The surface this nanobody comes to cover is a patchwork of strands, loops and a little helix on a YdhG-like domain-containing protein from Occultella. Every structure and every change in binding described here is predicted, not measured.

The target: MGGRVEDVTGGLDAPVREIVQRLRDLVAGTIPQVLEEPDPASGLIGYSFKPGTYTFLVAGIAPHTAHVNLMFARGAELADHDPGELLEGTGKRARHIRFVTATDVDRPGIQELLAEAARRTPRP

The starting nanobody: QLQLVESGGGLVQAGGSLRLSCTASGSPFSMGWFRQGPGKEREFVAVIFIELDFTYYVDSVKGRFTISRDNAKNTLYLQMNSLKSEDTAVYYCAAKRADNRNKIYWGKGTRVTVSS

Predicted starting complex, target first:
């Protein structure tokens, strides 16, 4: 594997690091076979079904100074599984959910979106 | 496998604008910009994931810099507006292929100097 999680998170304030840790736990708990792939050069902790490639990317954790985005590589396909309208973004494929506090991770619907994203992602 | 050629650097007054270009040979999965200011380590600026049409910026440039791409020309742009002296740096184009995310291809860099 390439980088380490702390290479992505090492400069973040404690509240942002807590959001990251909560999201890491949520993704791993929702998609137990998913592989965690830190990508410091892109500022992203990736989650995919095959290491070393972006083809099987499900999701990613993208921390910022004061918030964290959970990116869904195929988020545009997930609208009918998002009754809470958590997904933001206007790209062709990707969408994200924004987290400002750690309790934002407790909002309903996030696990269903992760599970559906995993179901829609190709397997190697 | 990927070769990257940057252009567009130069001297500009604070508050001004520049557009950097980077042309890639080959088929990158992502392209982006890094910069290295005097006495500093190389830092991330912006990235586009071409297949996903997803972009990401470091907070310090958000709202001032725009990354974009011309698919027909295989060219990445960085539009830099409202430039500040702290934006002075050598700007590097970077790219990754889909088949190996651990290999970063780098351009030679283009210098941007923001004067007051």
């Amino acid at each position: 594997m390439g980088g380490r999680v702390e290479d992505v998170t090492g400069g973040l304030d404690a509240p942002v690091r807590e959001i990251v840790q909560r999201l890491r736990d949520l993704v791993a708990g929702t998609i137990p076979q998913v592989l965690e792939e830190p990508d410091p050069a892109s500022g992203l902790i990736g989650y995919s079904f095959k290491p070393g490639t972006y083809t099987f990317l499900v999701a990613g954790i993208a921390p910022h100074t004061a918030h964290v985005n959970l990116m869904f590589a195929r988020g545009a396909e997930l609208a009918d599984h998002d009754p809470g309208e958590l997904l933001e973004g206007t790209g062709k494929r990707a969408r994200h959910i924004r987290f400002v506090t750690a309790t934002d991770v407790d909002r309903p619907g996030i696990q269903e979106l992760l599970a559906e994203a995993a179901r829609r992602t190709p397997r190697p | 496998q990927l070769q990257l050629v940057e252009s567009g650097g130069g001297l500009v007054q604070a508050g001004g604008s520049l557009r950097l270009s980077c042309t890639a040979s080959g088929s990158p999965f992502s392209m982006g910009w890094f910069r290295q200011g005097p006495g500093k380590e190389r830092e991330f600026v912006a990235v586009i994931f071409i297949e996903l049409d997803f972009t990401y910026y470091v907070d310090s440039v958000k709202g001032r810099f725009t990354i974009s791409r011309d698919n027909a020309k295989n060219t990445l742009y960085l539009q830099m507006n409202s430039l500040k002296s702290e934006d002075t740096a050598v700007y590097y184009c970077a790219a990754k292929r889909a088949d190996n995310r651990n290999k970063i291809y780098w351009g030679k860099g283009t210098r941007v100097t923001v004067s007051s």

Residues are numbered sequentially along each chain, not by an antibody scheme. The starting nanobody, which cannot be placed reliably on the target, is the current lead until a design beats it.

Is complex formation favoured or disfavoured by F29V/D99H? Disfavoured, in the prediction. The binder trades an aromatic ring for a small branched side chain and loses a negative charge. Neither version docks convincingly, so contacts cannot explain the drop.

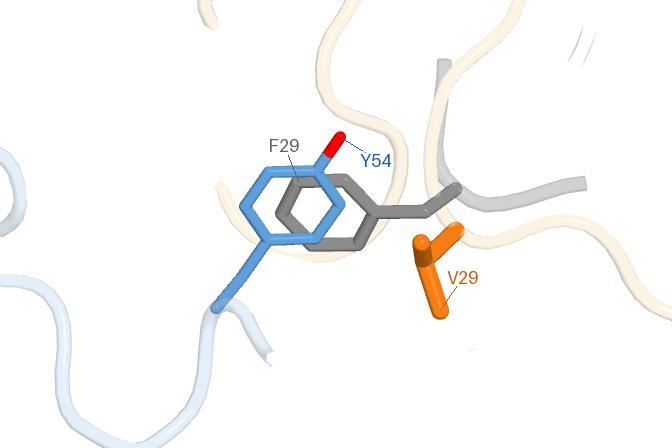
F29V near target Tyr54, with the old side chain gray, the new one orange and target residues blue. Each close-up shows one of several predicted models, with close polar atoms joined by dashes; some don't hold up in repeat predictions, and the text doesn't count them.

How is predicted binding affected by F54R/Y56T/R101S/N102G? Negatively. Two binder aromatics become polar and two loop residues shrink. That removes potential packing surface, though there is no dependable pose to check the idea against.

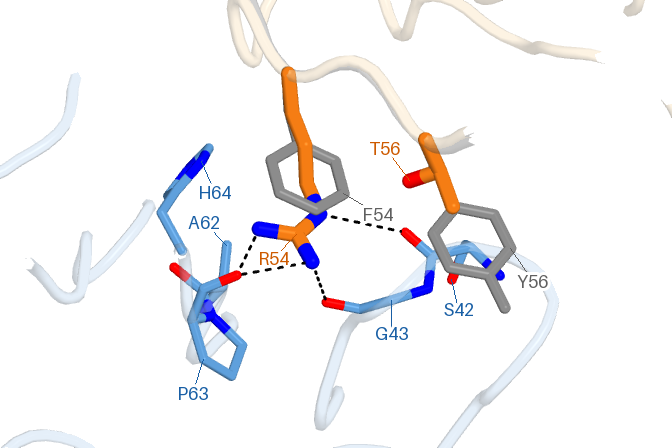
F54R/Y56T near target Ser42, Pro63 and His64, with the old binder laid onto the new pose.

Were the binder to carry N102Q, how would it fare? Likely worse than the current lead. The amide stays but reaches one carbon further. With the docking still uncertain, the cause is unclear, and the starting sequence stands.

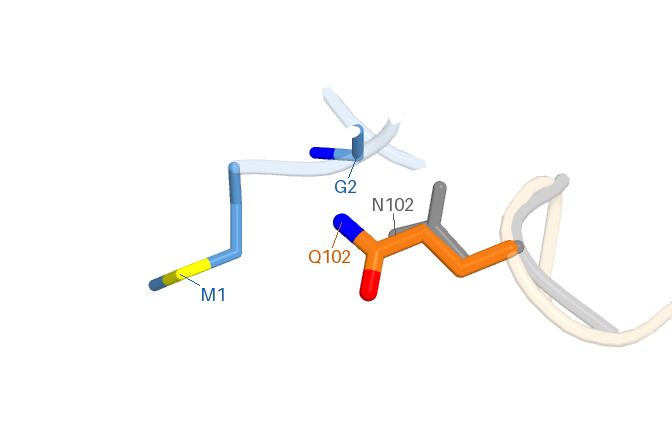
N102Q near target Met1 and Gly2.

Does F29L/A98I/R101L/N102Y favour complex formation? No, it is predicted to disfavour it. The binder's loops become greasier overall, yet they still find no definite place on the target.

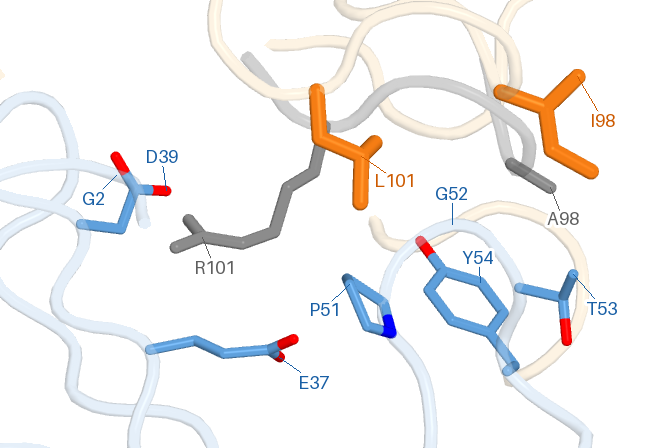
A98I/R101L near target Glu37, Asp39 and Tyr54.

What does A98R do to predicted binding? It improves it, and this design becomes the current lead. A credible pose appears, with backbone hydrogen bonds linking binder Arg98 to target Thr53 and Tyr54. Charge pairing is no obvious explanation, since the arginine lies near the target's equally positive Arg93. It may instead help the loop present its backbone.

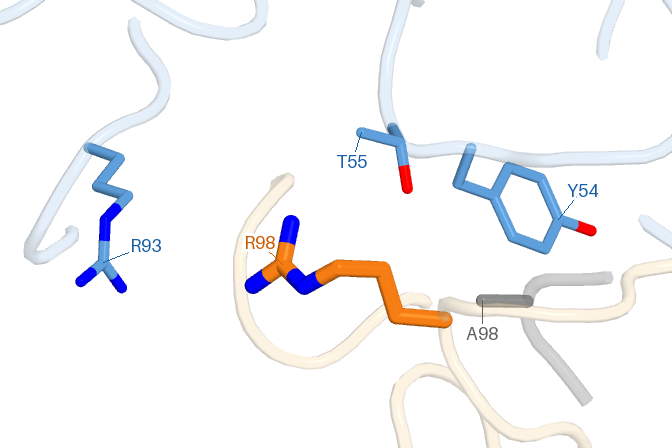
A98R near target Tyr54, Thr55 and Arg93.

How would the binder fare with F49Y/L52I/K96R/R97K? Likely far better, so all four edits carry forward. Binder Ile52 keeps the leucine's contacts with target Met71 and Ala73, and exchanges Ala94 for Tyr54 and Arg93. The binder's ring at 49 moves from target Ser42 to Leu44 while staying against Tyr54. Binder Arg96 preserves the salt bridge to target Asp39, and binder Lys97 has no lasting partner.

The pose also shifts: binder Arg98 gives up its backbone bonds, while binder Phe29 settles against target Gly52 and Thr53 and gains a backbone hydrogen bond to Tyr54. A better enclosure of that tyrosine may explain the gain, but no single edit can claim it.

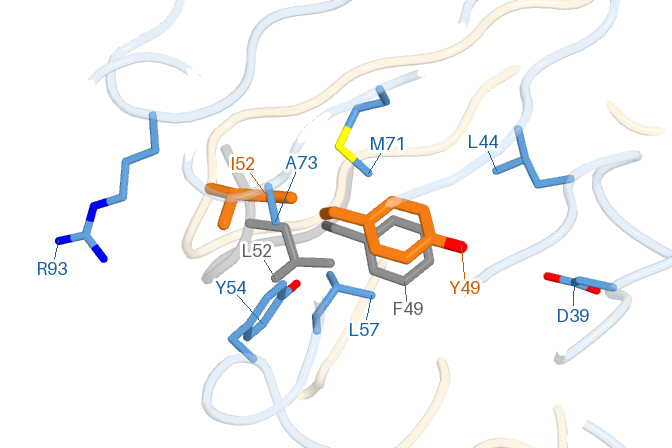
F49Y/L52I near target Leu44, Tyr54 and Met71, with the old binder laid onto the new pose.

Is the complex favoured or disfavoured by Y49N/E51D/I52V/R101I? Strongly disfavoured, by prediction. In the current lead, binder residues 49, 51 and 52 all touch target Tyr54. With all three shortened, the nanobody lands elsewhere, its Asn49 bonding to target Thr30 and its Asp51 facing the like charge of target Asp25. The original cluster probably needs the lost bulk.

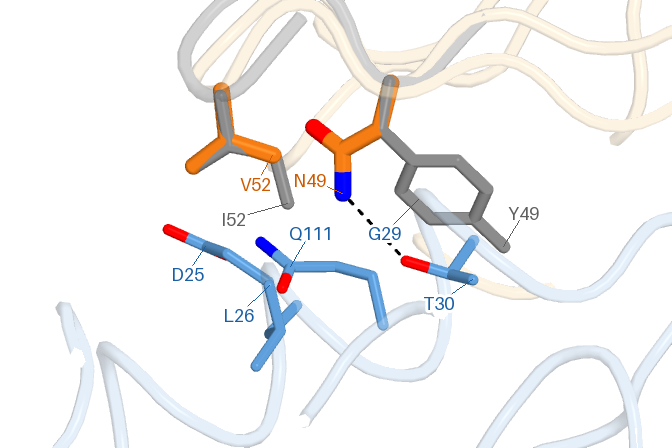
Y49N/I52V near target Gly29, Thr30 and Gln111, with the old binder laid onto the new pose.

How does modelled binding respond to F29T/Y49N/R98H/N102M? Very badly, and no reliable pose remains. The binder loses two rings that lay against target Tyr54, plus the asparagine that bonded to the backbone of target Met1 and Gly2. Y49N is again a suspect, though it never appears alone.

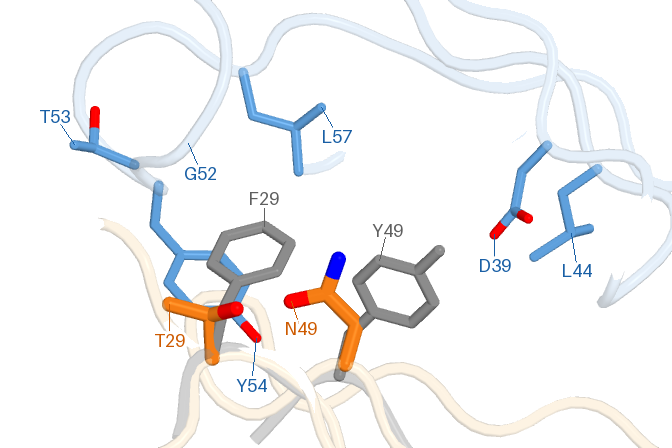
F29T/Y49N near target Leu44, Thr53 and Tyr54, with the variant laid onto the earlier pose.

Were it to carry I50M/E51V/R96W/R101T, how would the binder compare? Likely far worse than the current lead. Its Arg96 and Arg101 formed salt bridges with target Asp39 and Glu37, which neither replacement can do. Its Glu51, a neighbour of target Tyr54, changes too, so the loss of a clear pose has several possible causes.

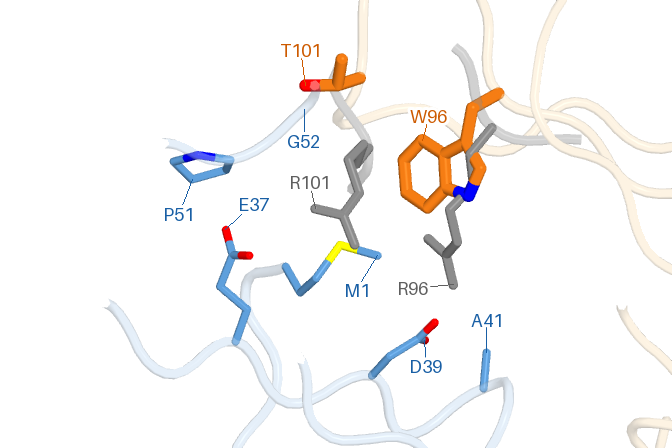
R96W/R101T near target Glu37 and Asp39, with the variant laid onto the earlier pose.

Is complex formation helped or hindered by I52F/R98A? Greatly hindered, in the model. Binder Phe52 reaches target Leu57 and bonds backbone to backbone with Ala94, but abandons Tyr54, Met71 and Arg93. Binder Ala98 gains a backbone bond to target Tyr54, while binder Phe29 loses its own, along with its packing on target Gly52 and Thr53. The new ring may be too large for the isoleucine's niche, though undoing A98R could also matter.

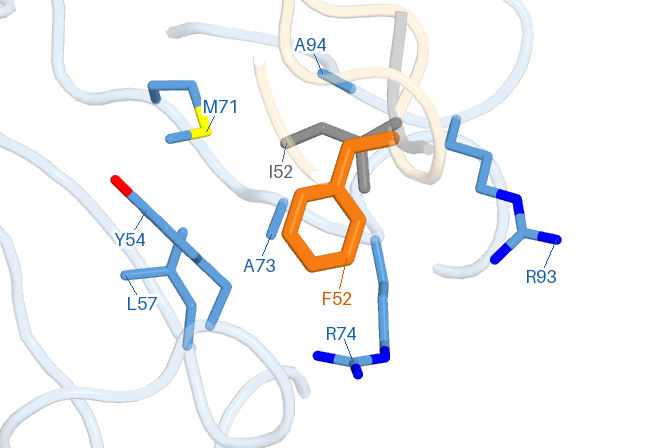
I52F among target Tyr54, Leu57, Met71 and Ala73.

How is predicted binding affected by Y49F/R101V? Positively, making this the current lead. Binder Phe49 touches target Leu44 and Tyr54 just as the tyrosine did, so the hydroxyl looks dispensable. Binder Val101 gives up the salt bridge to target Glu37, but stays against Met1 and adds a backbone-to-backbone hydrogen bond with it. That pairing may be worth more than the charge, although the two edits cannot be separated.

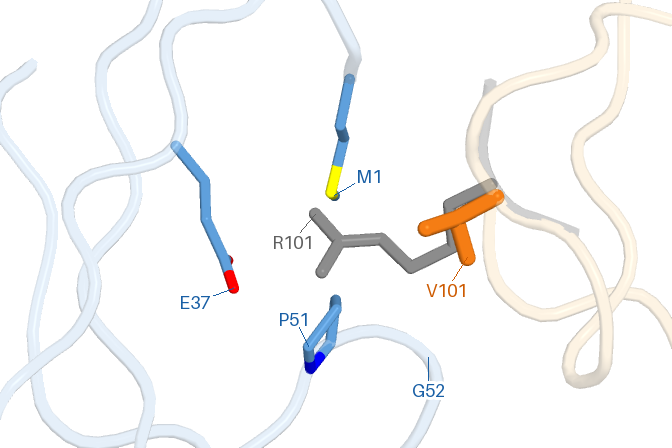
R101V near target Met1, Glu37 and Gly52.

How would the binder do with E51I alone? Likely far worse. Its Glu51 rested against target Tyr54, and with isoleucine the complex can no longer be placed with confidence. Perhaps this spot needs an unbranched stem with a polar tip, so a packing contact is not always an invitation to add grease.

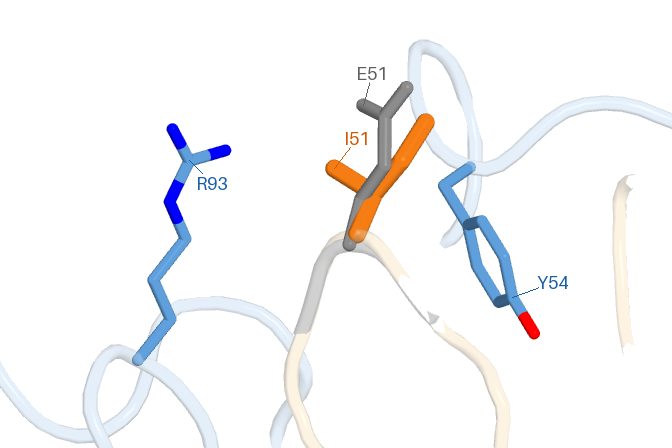
E51I near target Tyr54 and Arg93.

Does V101W/N102H favour or disfavour the complex? It is predicted to disfavour it sharply. Binder Trp101 spreads over target Met1, Glu37, Pro51 and Gly52, and binder His102 bonds to the backbone of target Met1 as well as Gly2. The valine's backbone pairing with target Met1 is gone, however. That may matter, but the contacts hardly explain so large a drop.

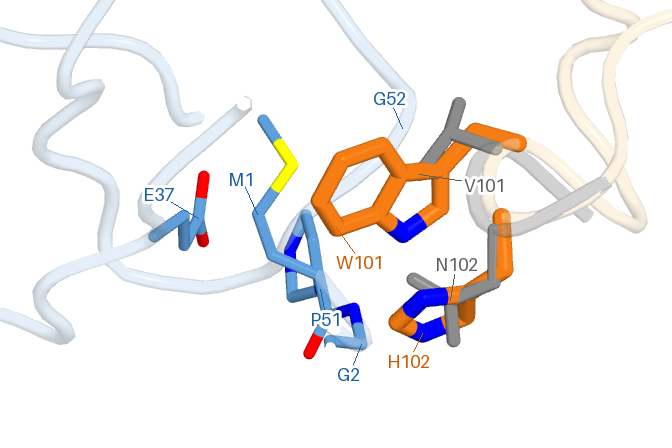
V101W/N102H near target Met1, Gly2 and Pro51.

What happens to computed binding with S30I/F49Y/F54R/Y56N? It falls steeply, and the docking becomes uncertain. Binder Phe54 had covered target Met71, while binder Tyr56 lay across target Leu44, Ala62, Pro63 and His64 and bonded to the Pro63 backbone. Since tyrosine at 49 served in an earlier lead, losing these two rings is the likelier cause.

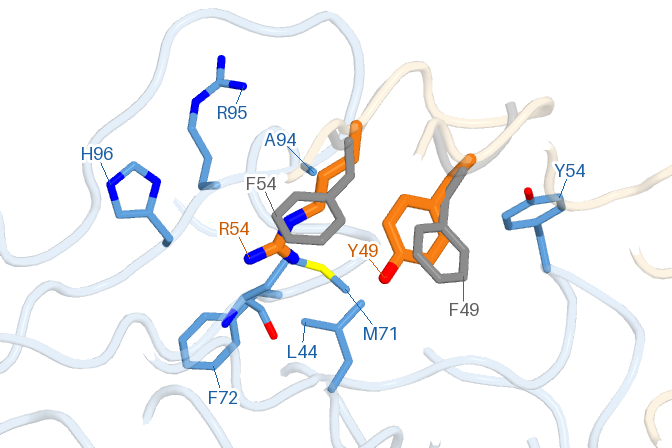
F49Y/F54R near target Leu44, Tyr54 and Met71, with the variant laid onto the earlier pose.

Were the binder to carry F29H, how would it fare? Likely worse than the current lead. Histidine keeps the contacts with target Thr53 and Tyr54, backbone bond included, but loses Gly52. An extra bond from binder Asn102 to target Met1 does not compensate. The larger, less polar phenyl ring probably suits this stretch better.

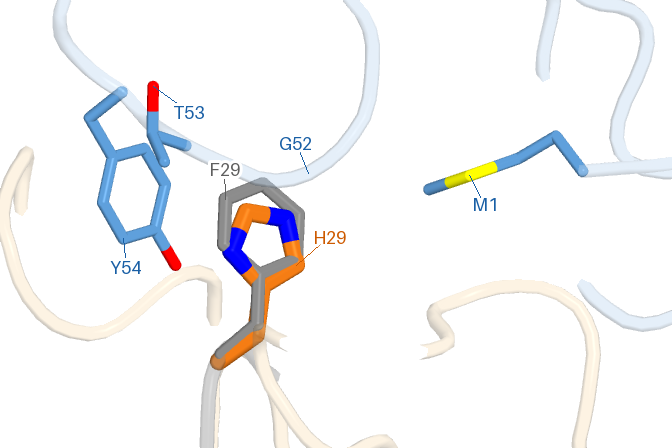
F29H near target Gly52, Thr53 and Tyr54.

Is complex formation favoured by V101R/I104V? No, it is heavily disfavoured in the prediction, with no trustworthy pose. Binder Val101 had paired with target Met1, whereas binder Ile104 only grazed target Ala41. Earlier leads managed with Arg101, so the contacts leave the size of this loss unexplained.

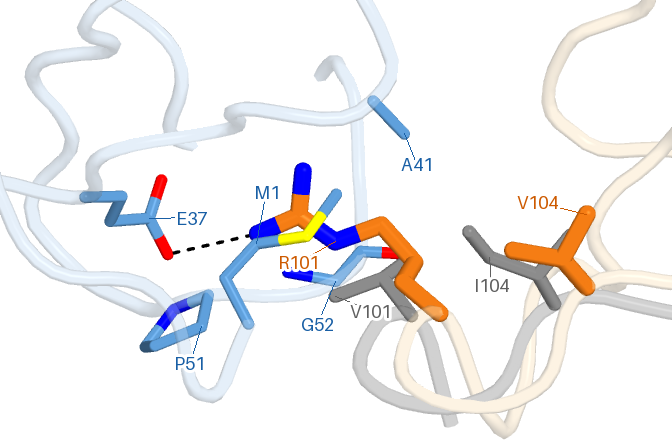
V101R/I104V near target Met1, Glu37 and Ala41.

How is expected binding affected by F29Y/I52L/K97E/V101R? Very negatively. Binder Leu52 holds target Tyr54 and Ala73 but misses Met71 and Arg93, and binder Tyr29 loses target Gly52. The binder's Arg101 finds no stable partner, and its position 97 has none with either charge. Several small losses may be adding up.

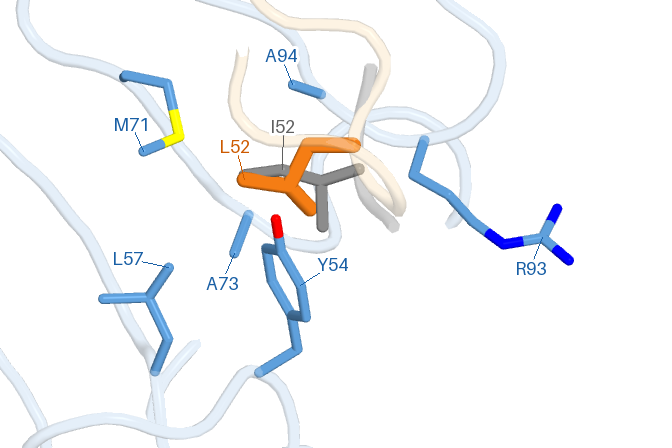
I52L among target Tyr54, Met71, Ala73 and Arg93.

How would a binder with F29Y/E51I/F54R/Y56F compare? Likely far worse than the current lead, and it has no convincing pose. E51I was already very costly alone. Here the binder also loses the ring that covered target Met71 and the hydroxyl that presumably bonded to the backbone of target Pro63.

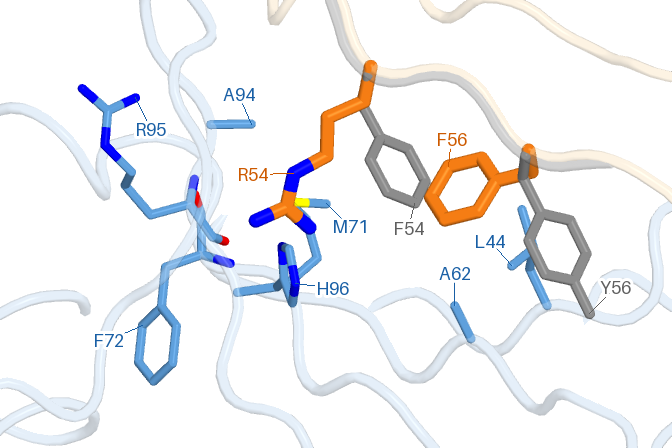
F54R/Y56F near target Leu44, Ala62 and Met71, with the variant laid onto the earlier pose.

The best design overall is therefore the one produced by Y49F/R101V. It differs from the start by L52I/K96R/R97K/A98R/R101V, position 49 having returned to phenylalanine. It is predicted to bind far better than the starting nanobody, through a confidently modelled interface.

Its sequence: QLQLVESGGGLVQAGGSLRLSCTASGSPFSMGWFRQGPGKEREFVAVIFIEIDFTYYVDSVKGRFTISRDNAKNTLYLQMNSLKSEDTAVYYCAARKRDNVNKIYWGKGTRVTVSS

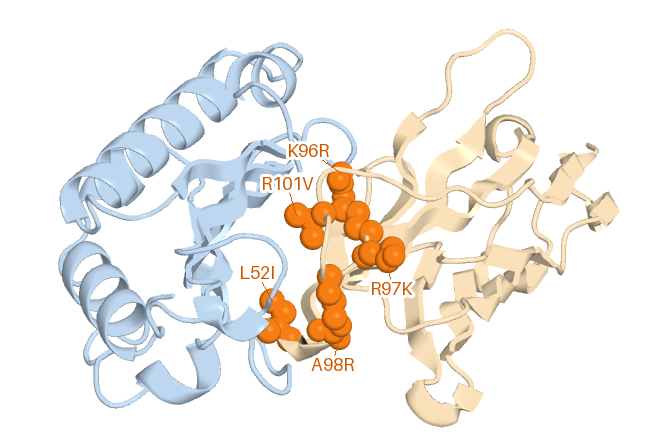
The final complex, with the target pale blue, the binder pale orange and side chains that differ from the start as orange spheres.

What does this target want from a binder? Above all, the predictions favour surrounding the target's Tyr54. The binder does so with phenylalanines at 29 and 49, a backbone bond from Ile50, glutamate at 51 and an isoleucine at 52 that also reaches target Met71, Ala73 and Arg93. Single edits support binder Phe29, Glu51 and Arg98, while the other preferences are inferred from contacts and grouped edits.

Around that centre, the predictions favour binder aromatics at 54 and 56, facing target Met71 and the Ala62 to His64 stretch, and a positive charge at 96 for target Asp39. Binder Val101 and Asn102 hydrogen-bond to the backbone of the target's N-terminus. The binder's unedited Phe34, Phe44 and Asp59 complete the footprint.

The changes to avoid, going by these predictions, are shrinking the side chains around target Tyr54, putting isoleucine at binder position 51, swapping interface rings for polar residues, and adding bulky rings at binder positions 52 or 101.